Shaping a nanobody against a DUF6299 domain-containing protein

The target is a DUF6299 domain-containing protein, or possibly one domain of it: MRVRSAALTATAGAALLLLAAPAAPAAPGDARLVAESVTVDPVGRIAADGGVTLSGTYRCTGGSGPVFVSSTVSQGDPSVRYGVGGTRAVCDGLEHRWVNTGTPDTVVLEPGAARVEATLMELRPMGIVPLPSFHARQAQDVTLTAS

The starting binder is this nanobody: EVQLVESGGGLVQPGGSLRLSCAASGFTFSLYAMSWVRQAPGKGLEWIGRINSKGSTKYNPSLKSLVTISRDNSKNTLYLQMNSLRAEDTATYYCARDLSMGYVDEELAFAFLDYWGQGTTVTVSS

Co-folded model of the target and the binder:
């Protein structure tokens, strides 16, 4: 009696079950237990006029002030960053998409490799100094594709 | 470390003029847009306007007749000129580094202000 193909078949089936299991992290419906996050899609768009569109996802819970998804892009010199649009966040503990579009005052970006940073940022209403509070941040290599 | 330090605030009579300065350090000032924001006592934040790296300006429509934003990139300094000041212009005035690539709606202007100064207080009173 050979113990052969059945064991390998069971191993392959277990791998498929693991892939199905990750799809079940839908439990983000409980806002009190959800970690805050922001992601950046690995592909962005750049139009002939230099207009840039970036996108991704976010999740947040409420705070004391308005929350925004802001994004910046750089090409070449990382110390030179350009802000691209802004999205007012809905902080209900659920995952949402953000899309930021911006047309530069001068054309300094081109199709190709770029570095993007997205920030989920709260401006707290304080009587002395308005202080940004960062709920989440992600930097991501992005390909800007001609649109 | 990015630092922004406002100065030039103080007491001024109604109808008077005042120029605020914002000294910038810790970044390449000439490559960034800058914004001015104010907060009157007991009120929310109000965006005043933005100046891009090339000196082009955009203003809050309700304030544009009262203010002029300028910059001197050789001195790493941002300016806010205010004229014909009124009591309702009493506020703390902040400069902020503005990452935007172009104009954004006033509601979203704050999404790109990543570093803020401590503010300088202007009091308009007779």
């Amino acid at each position: 009696m050979r113990v052969r193909s059945a064991a390998l078949t069971a191993t392959a089936g277990a791998a498929l079950l693991l892939l199905a299991a990750p799809a079940a992290p839908a439990a983000p419906g409980d806002a009190r237990l959800v970690a805050e996050s922001v992601t950046v899609d690995p592909v962005g768009r750049i139009a002939a006029d230099g207009g840039v569109t970036l996108s991704g996802t976010y999740r947040c819970t409420g705070g004391s002030g308005p929350v925004f998804v802001s994004s910046t892009v750089s090409q070449g010199d990382p110390s030179v960053r350009y802000g691209v649009g802004g999205t007012r966040a809905v902080c209900d503990g659920l995952e949402h998409r953000w899309v930021n579009t911006g047309t530069p005052d001068t054309v300094v970006l081109e199709p190709g490799a770029a570095r993007v940073e997205a920030t989920l940022m709260e401006l707290r209403p304080m009587g002395i100094v308005p202080l940004p509070s960062f709920h989440a941040r992600q930097a991501q290599d992005v390909t800007l594709t001609a649109s | 470390e990015v630092q922004l330090v406002e100065s030039g605030g103080g007491l001024v009579q109604p109808g008077g003029s005042l120029r605020l300065s914002c000294a910038a350090s810790g970044f390449t000032f000439s490559l960034y847009a800058m914004s001015w924001v104010r907060q009157a006592p007991g009120k929310g934040l109000e965006w005043i306007g933005r100046i891009n790296s090339k000196g082009s300006t955009k203003y809050n429509p309700s304030l544009k007749s009262l203010v002029t934003i300028s910059r001197d990139n050789s001195k790493n300094t941002l300016y806010l000129q205010m004229n014909s000041l009124r009591a309702e212009d009493t506020a703390t005035y902040y400069c902020a580094r503005d990452l935007s690539m172009g104009y954004v709606d006033e509601e979203l202007a704050f999404a790109f202000l990543d570093y803020w100064g401590q503010g300088t207080t202007v009091t308009v009173s007779s």

All structures and binding outcomes here are computed rather than measured, and they may be mistaken. Residues are numbered sequentially along each chain, not by an antibody scheme, and replacements are always in the binder.

The nanobody sits mainly on its CDR3 loop. Binder L99 and M101 form backbone hydrogen bonds with target G83, and M101 makes another with target D105. Binder F112 lies along target G83 to G86, while binder L108 and A111 meet target F68. From CDR2, R50 forms a salt bridge and N52 a hydrogen bond with target D105. The binder's framework residues L45, Y94 and W116 gather around target P130.

How does the S100->V/D114->E variant stack up against the starting design on predicted binding?

Result: Roughly level. Binder position 100 only grazes target G83 either way, and glutamate at 114 preserves the salt bridge to target R81. The starting sequence remains the working design.

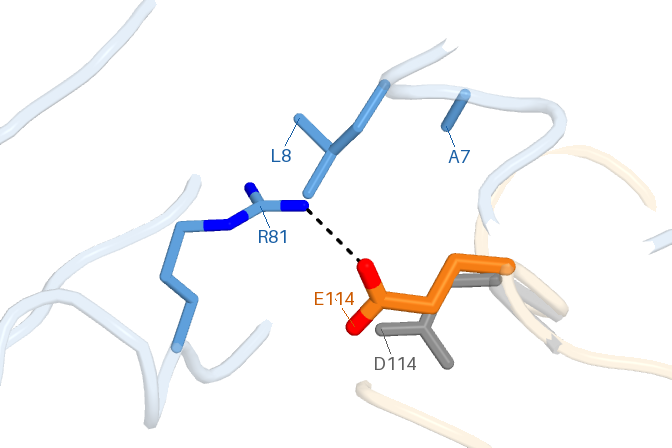
D114->E near target A7, L8 and R81, with the old binder laid onto the new pose, the old side chain gray, the new orange and target residues blue. In every panel, a dashed line is a polar contact in that particular model; some don't hold up in repeat predictions, and the text doesn't count them.

Could G102->Q/L108->D cost the binder some of its predicted grip?

Result: Yes, the modelled grip loosens. Binder L108 rests against target F68 and R88, whereas G102 makes little contact. The variant cannot be placed reliably, but putting a charge beside an aromatic ring is a plausible cost.

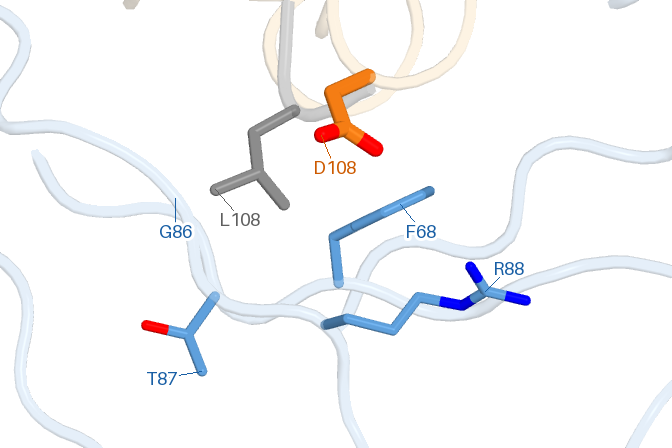
L108->D beside target F68, G86, T87 and R88.

Is L108->G/A111->P expected to give a poorer binder than the working design?

Result: Yes, a poorer one is predicted. Both original residues touch target F68. Glycine removes a side chain and proline constrains the backbone, so either might disturb that packing, though no dependable pose emerges to show it.

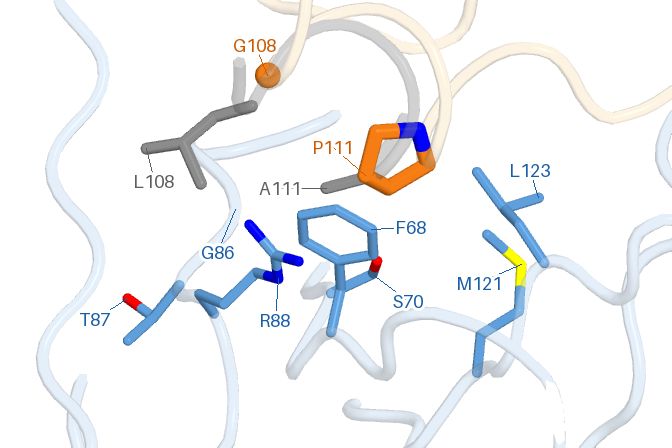
L108->G/A111->P near target F68, S70, R88 and L123.

If the working design acquires S100->D/F112->S, which way does predicted binding move?

Result: Downward, most likely. Binder F112 covers the glycine-rich target stretch from G83 to G86, which little serine probably cannot do. The variant's placement is uncertain, and the new charge at 100 may also contribute.

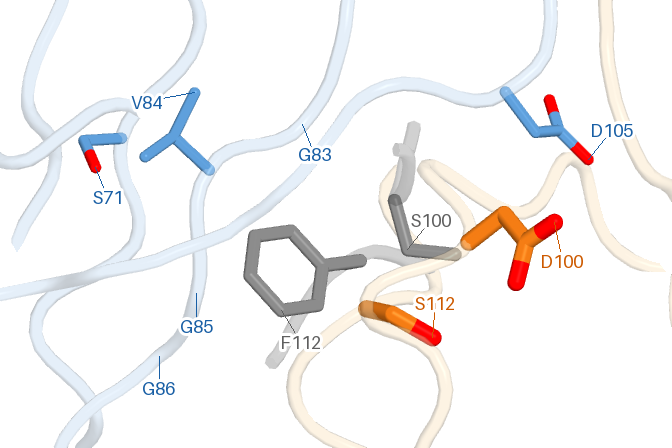
S100->D/F112->S near target G83, V84, G85 and G86.

How does M101->L/G102->S compare with the working design on computed binding?

Result: About level, so it is not kept. Leucine retains packing against target Y82 and P104 but loses methionine's reach to target V84 and L109, along with the backbone bond to target D105. Binder S102 adds a hydrogen bond to the backbone of target T103, perhaps compensating.

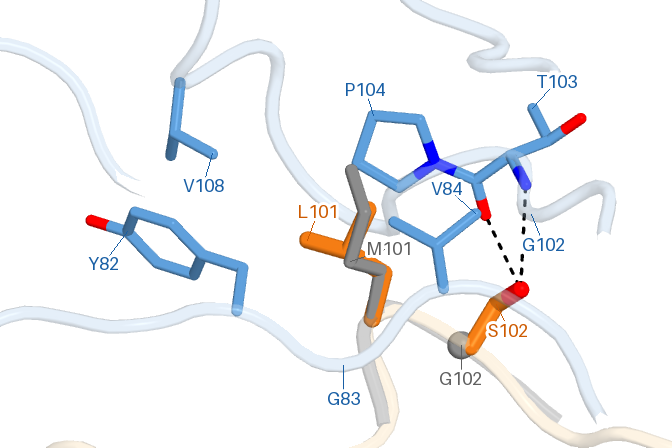
M101->L/G102->S among target Y82, V84, T103 and P104.

Could M101->F/G102->S loosen the modelled grip?

Result: No, the predicted grip stays much as before, and the working design is unchanged. The ring reaches further, to target V52 and V107, and serine again bonds to target T103, while binder L99 leaves target T72. Broader contact brings no clear advantage here.

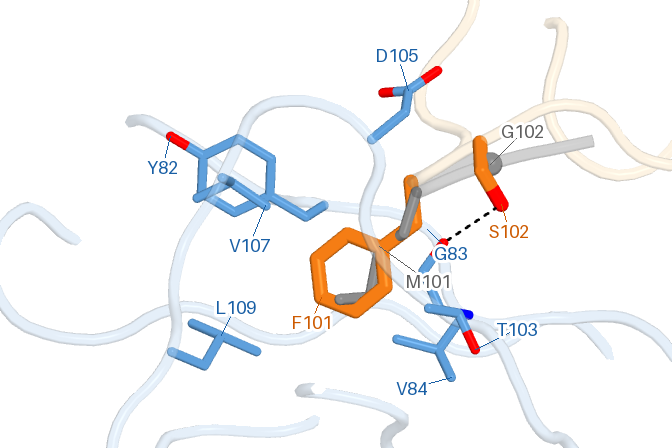
M101->F/G102->S among target Y82, T103, V107 and L109.

Is the S100->L/L108->D variant predicted to be a poorer binder?

Result: Yes, poorer, with no trustworthy pose. Aspartate again replaces the leucine lying against target F68 and R88. Its recurrence with a different partner casts suspicion on that replacement without isolating it.

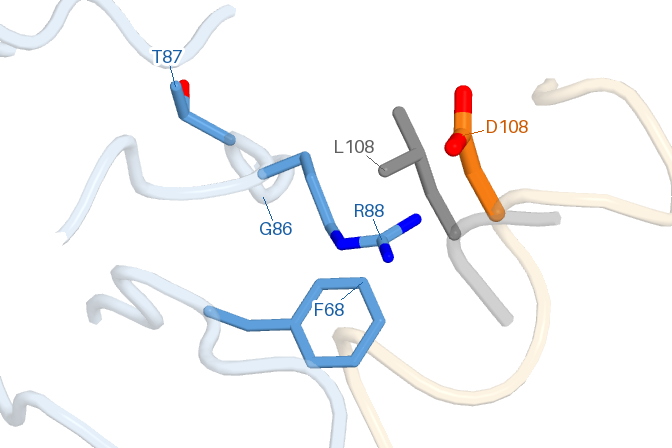
L108->D with target F68, G86, T87 and R88.

Suppose the working design takes N52->D/L99->G: where does computed binding go?

Result: Probably down. Binder N52 hydrogen-bonds to target D105, which an aspartate could repel. Glycine at 99 removes the side chain touching target T72 and may slacken the backbone paired with target G83. Without a reliable pose, both explanations remain inferences.

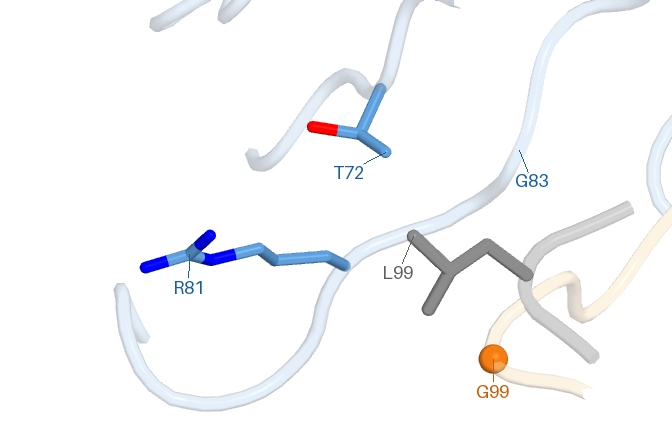
L99->G near target T72, R81 and G83.

Where does R50->D/L108->I stand against the working design on predicted binding?

Result: Behind it. Reversing the charge of binder R50 would turn its salt bridge with target D105 into repulsion. Isoleucine is the milder change, but its branching might fit target F68 less well, and the pose is too uncertain to tell.

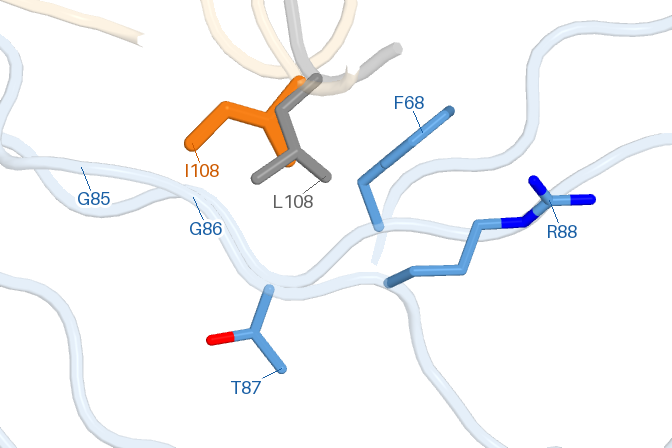
L108->I near target F68, T87 and R88, with the variant laid onto the earlier design's pose.

Could Y103->F/F112->L cost the binder some of its computed grip?

Result: No, the predicted grip tightens, and this becomes the working design. Binder L112 still packs against target G83 and G85, while F103, replacing a tyrosine without steady contact, brushes target T103 and D105. Binder M101 gains target V52 and binder L108 gains target T87, although the salt bridge from binder E107 to target R88 goes. A smaller hydrophobic residue may let the loop settle better.

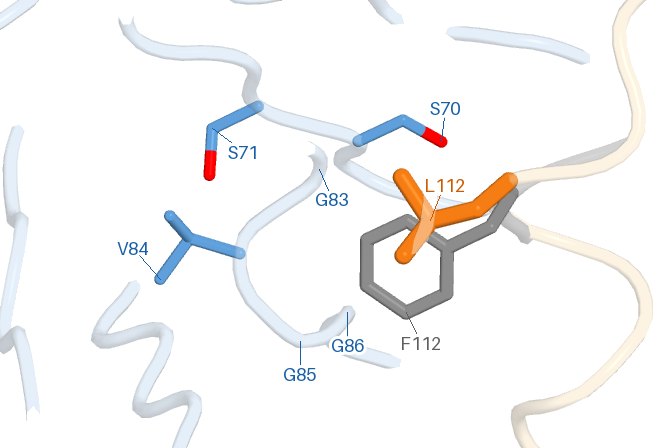
F112->L against target S70, G83, V84 and G85.

Is D105->E/L112->F modelled as a poorer binder than this new working design?

Result: Yes, poorer. Binder position 105 has no steady contact either way. The restored ring spreads over target S70 and G83 to G86, but binder A111 loses a backbone hydrogen bond to target S70, and binder W116 leaves target P132. This suggests that bulk at 112 displaces its neighbours.

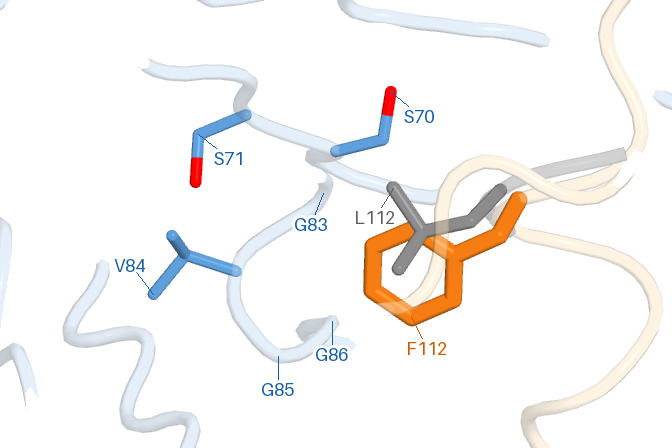
L112->F against target S70 and G83 through G86.

If the working design acquires S100->H/V104->Q, in which direction does modelled binding move?

Result: Upward, most likely, and both replacements are carried forward. The old residues only skim the target, whereas both new ones pack against target G85, and binder L112 shifts from there to target S70. Glycine leaves its backbone exposed, which longer side chains may cover well.

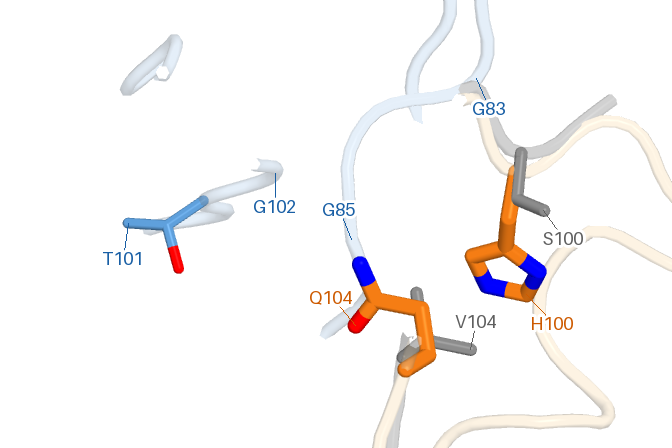
S100->H/V104->Q near target G83, G85, T101 and G102.

How does M101->F/L112->T stack up on predicted binding?

Result: Far behind the working design. Leucine packs against target S70, G83 and V84, but threonine only grazes target S70 and G85. Binder F101 keeps broad packing yet lacks the backbone bond to target D105. Since an earlier variant tolerates F101, threonine is the likelier cause.

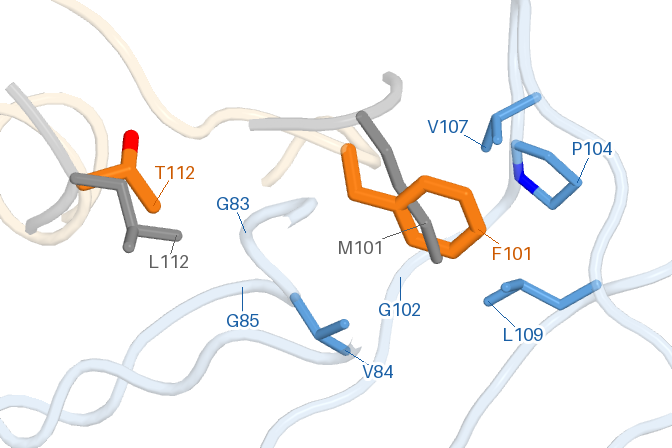
M101->F/L112->T among target G83, V84, G85 and P104.

Could L99->E/G102->H weaken the expected grip?

Result: Yes, the predicted grip loosens greatly. Binder E99 gains a salt bridge to target R81, and binder H102 bonds to the backbone of target T103. However, binder M101 loses target V52 and its backbone bond to target D105, while binder Q104 leaves target G85. The new polar contacts may pull the loop out of its seat.

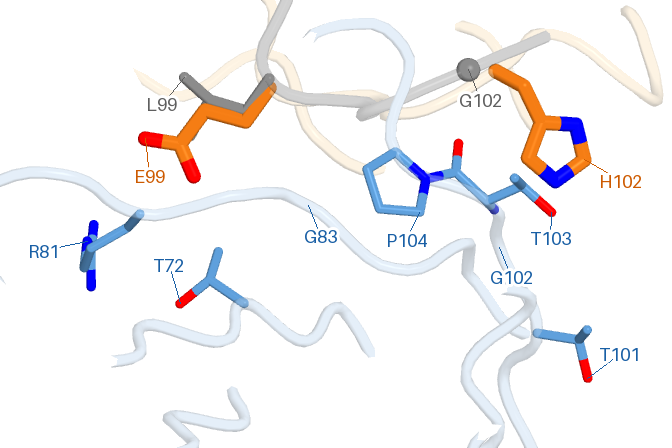
L99->E/G102->H near target R81, G83 and T103.

Is G102->S/A111->L predicted to make a poorer binder?

Result: Yes, much poorer. Leucine keeps target F68 and reaches target L123 but lacks alanine's backbone bond to target S70, and binder N52 loses its bond to target D105. Binder S102 bonds to target T103, as in the variants that tolerate it, so crowding at 111 is the stronger suspect.

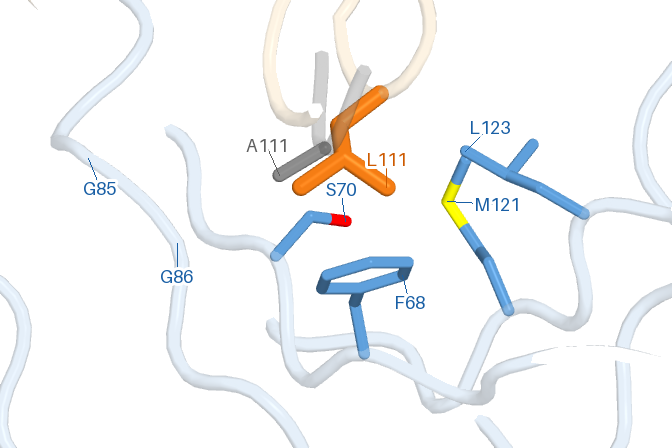
A111->L beside target F68, S70, M121 and L123.

Were the working design to take L108->Y/A111->S, where would computed binding go?

Result: Sharply downward, most likely. Serine preserves alanine's contacts with target F68 and S70. Tyrosine also keeps target F68 but trades leucine's packing against target G86 and T87 for target R88. That hints at a poor fit, although the contacts hardly explain so large a drop.

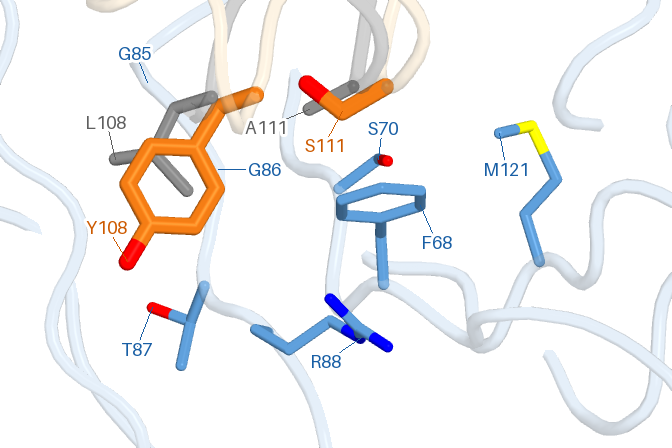
L108->Y/A111->S around target F68, S70, T87 and R88.

How does L112->S/D114->L fare against the working design on modelled binding?

Result: Far behind it. Serine gives up leucine's hold on target S70, G83 and V84. Binder position 114 goes from brushing target P132 to packing against target M121 and F134, but the pose shifts, and binder M101 loses target V52, Y82 and the backbone bond to G83. The new patch apparently cannot repay those losses.

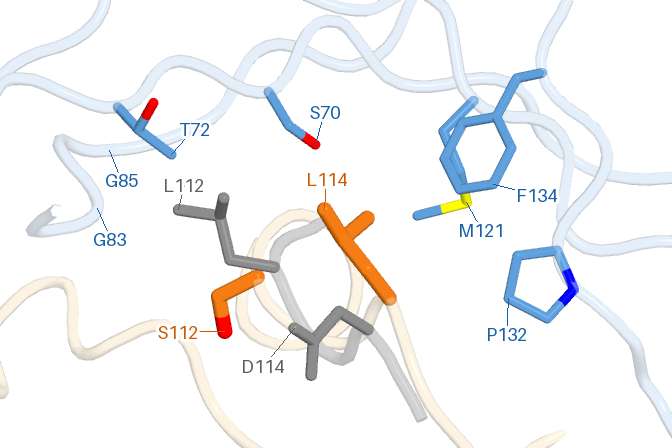
L112->S/D114->L near target S70, G83, M121 and F134.

Could F103->H/D105->S cost the binder some predicted grip?

Result: No, the computed grip tightens, and both replacements are kept. Binder H103 only brushes target D105, and binder position 105 still has no steady partner. Binder M101 and Q104 even lose some packing, so the contacts do not explain the gain.

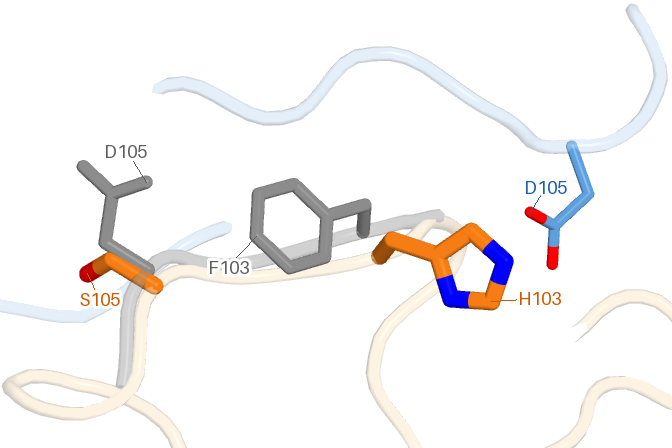
Binder F103->H/D105->S with target D105.

This last variant is the best overall, predicted to bind far better than the start and with a confidently modelled interface. It carries S100->H/Y103->H/V104->Q/D105->S/F112->L: EVQLVESGGGLVQPGGSLRLSCAASGFTFSLYAMSWVRQAPGKGLEWIGRINSKGSTKYNPSLKSLVTISRDNSKNTLYLQMNSLRAEDTATYYCARDLHMGHQSEELAFALLDYWGQGTTVTVSS

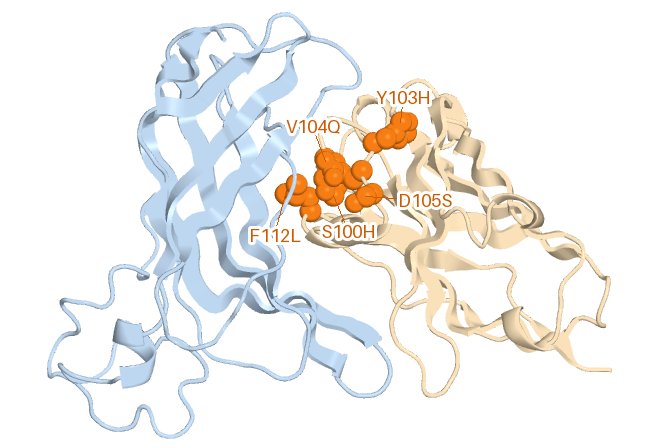
The whole final complex, with the target pale blue, the binder pale orange and side chains that differ from the start as orange spheres.

What, then, does this target want? The predictions favor a CDR3 whose backbone at 99 and 101 pairs with target G83, with a hydrophobic side chain at 101 against target Y82 and P104. They favor leucine at 112 beside target S70, G83 and V84, histidine at 100 over target G85, and leucine at 108 with a small alanine at 111 against target F68. Around that core, binder R50 and N52 supply a positive charge and a hydrogen bond to target D105, while binder L45, Y94, F110 and W116 cover the hydrophobic patch at target L123 and P130.

Because the replacements come in pairs, lessons about single positions remain inferences. With that caution, the predictions argue against acids facing target D105, against aspartate, glycine or tyrosine at binder 108, against leucine or proline at 111, and against small polar residues or a return to phenylalanine at 112. They also disfavor new side-chain contacts that come at the expense of the loop's backbone hydrogen bonds.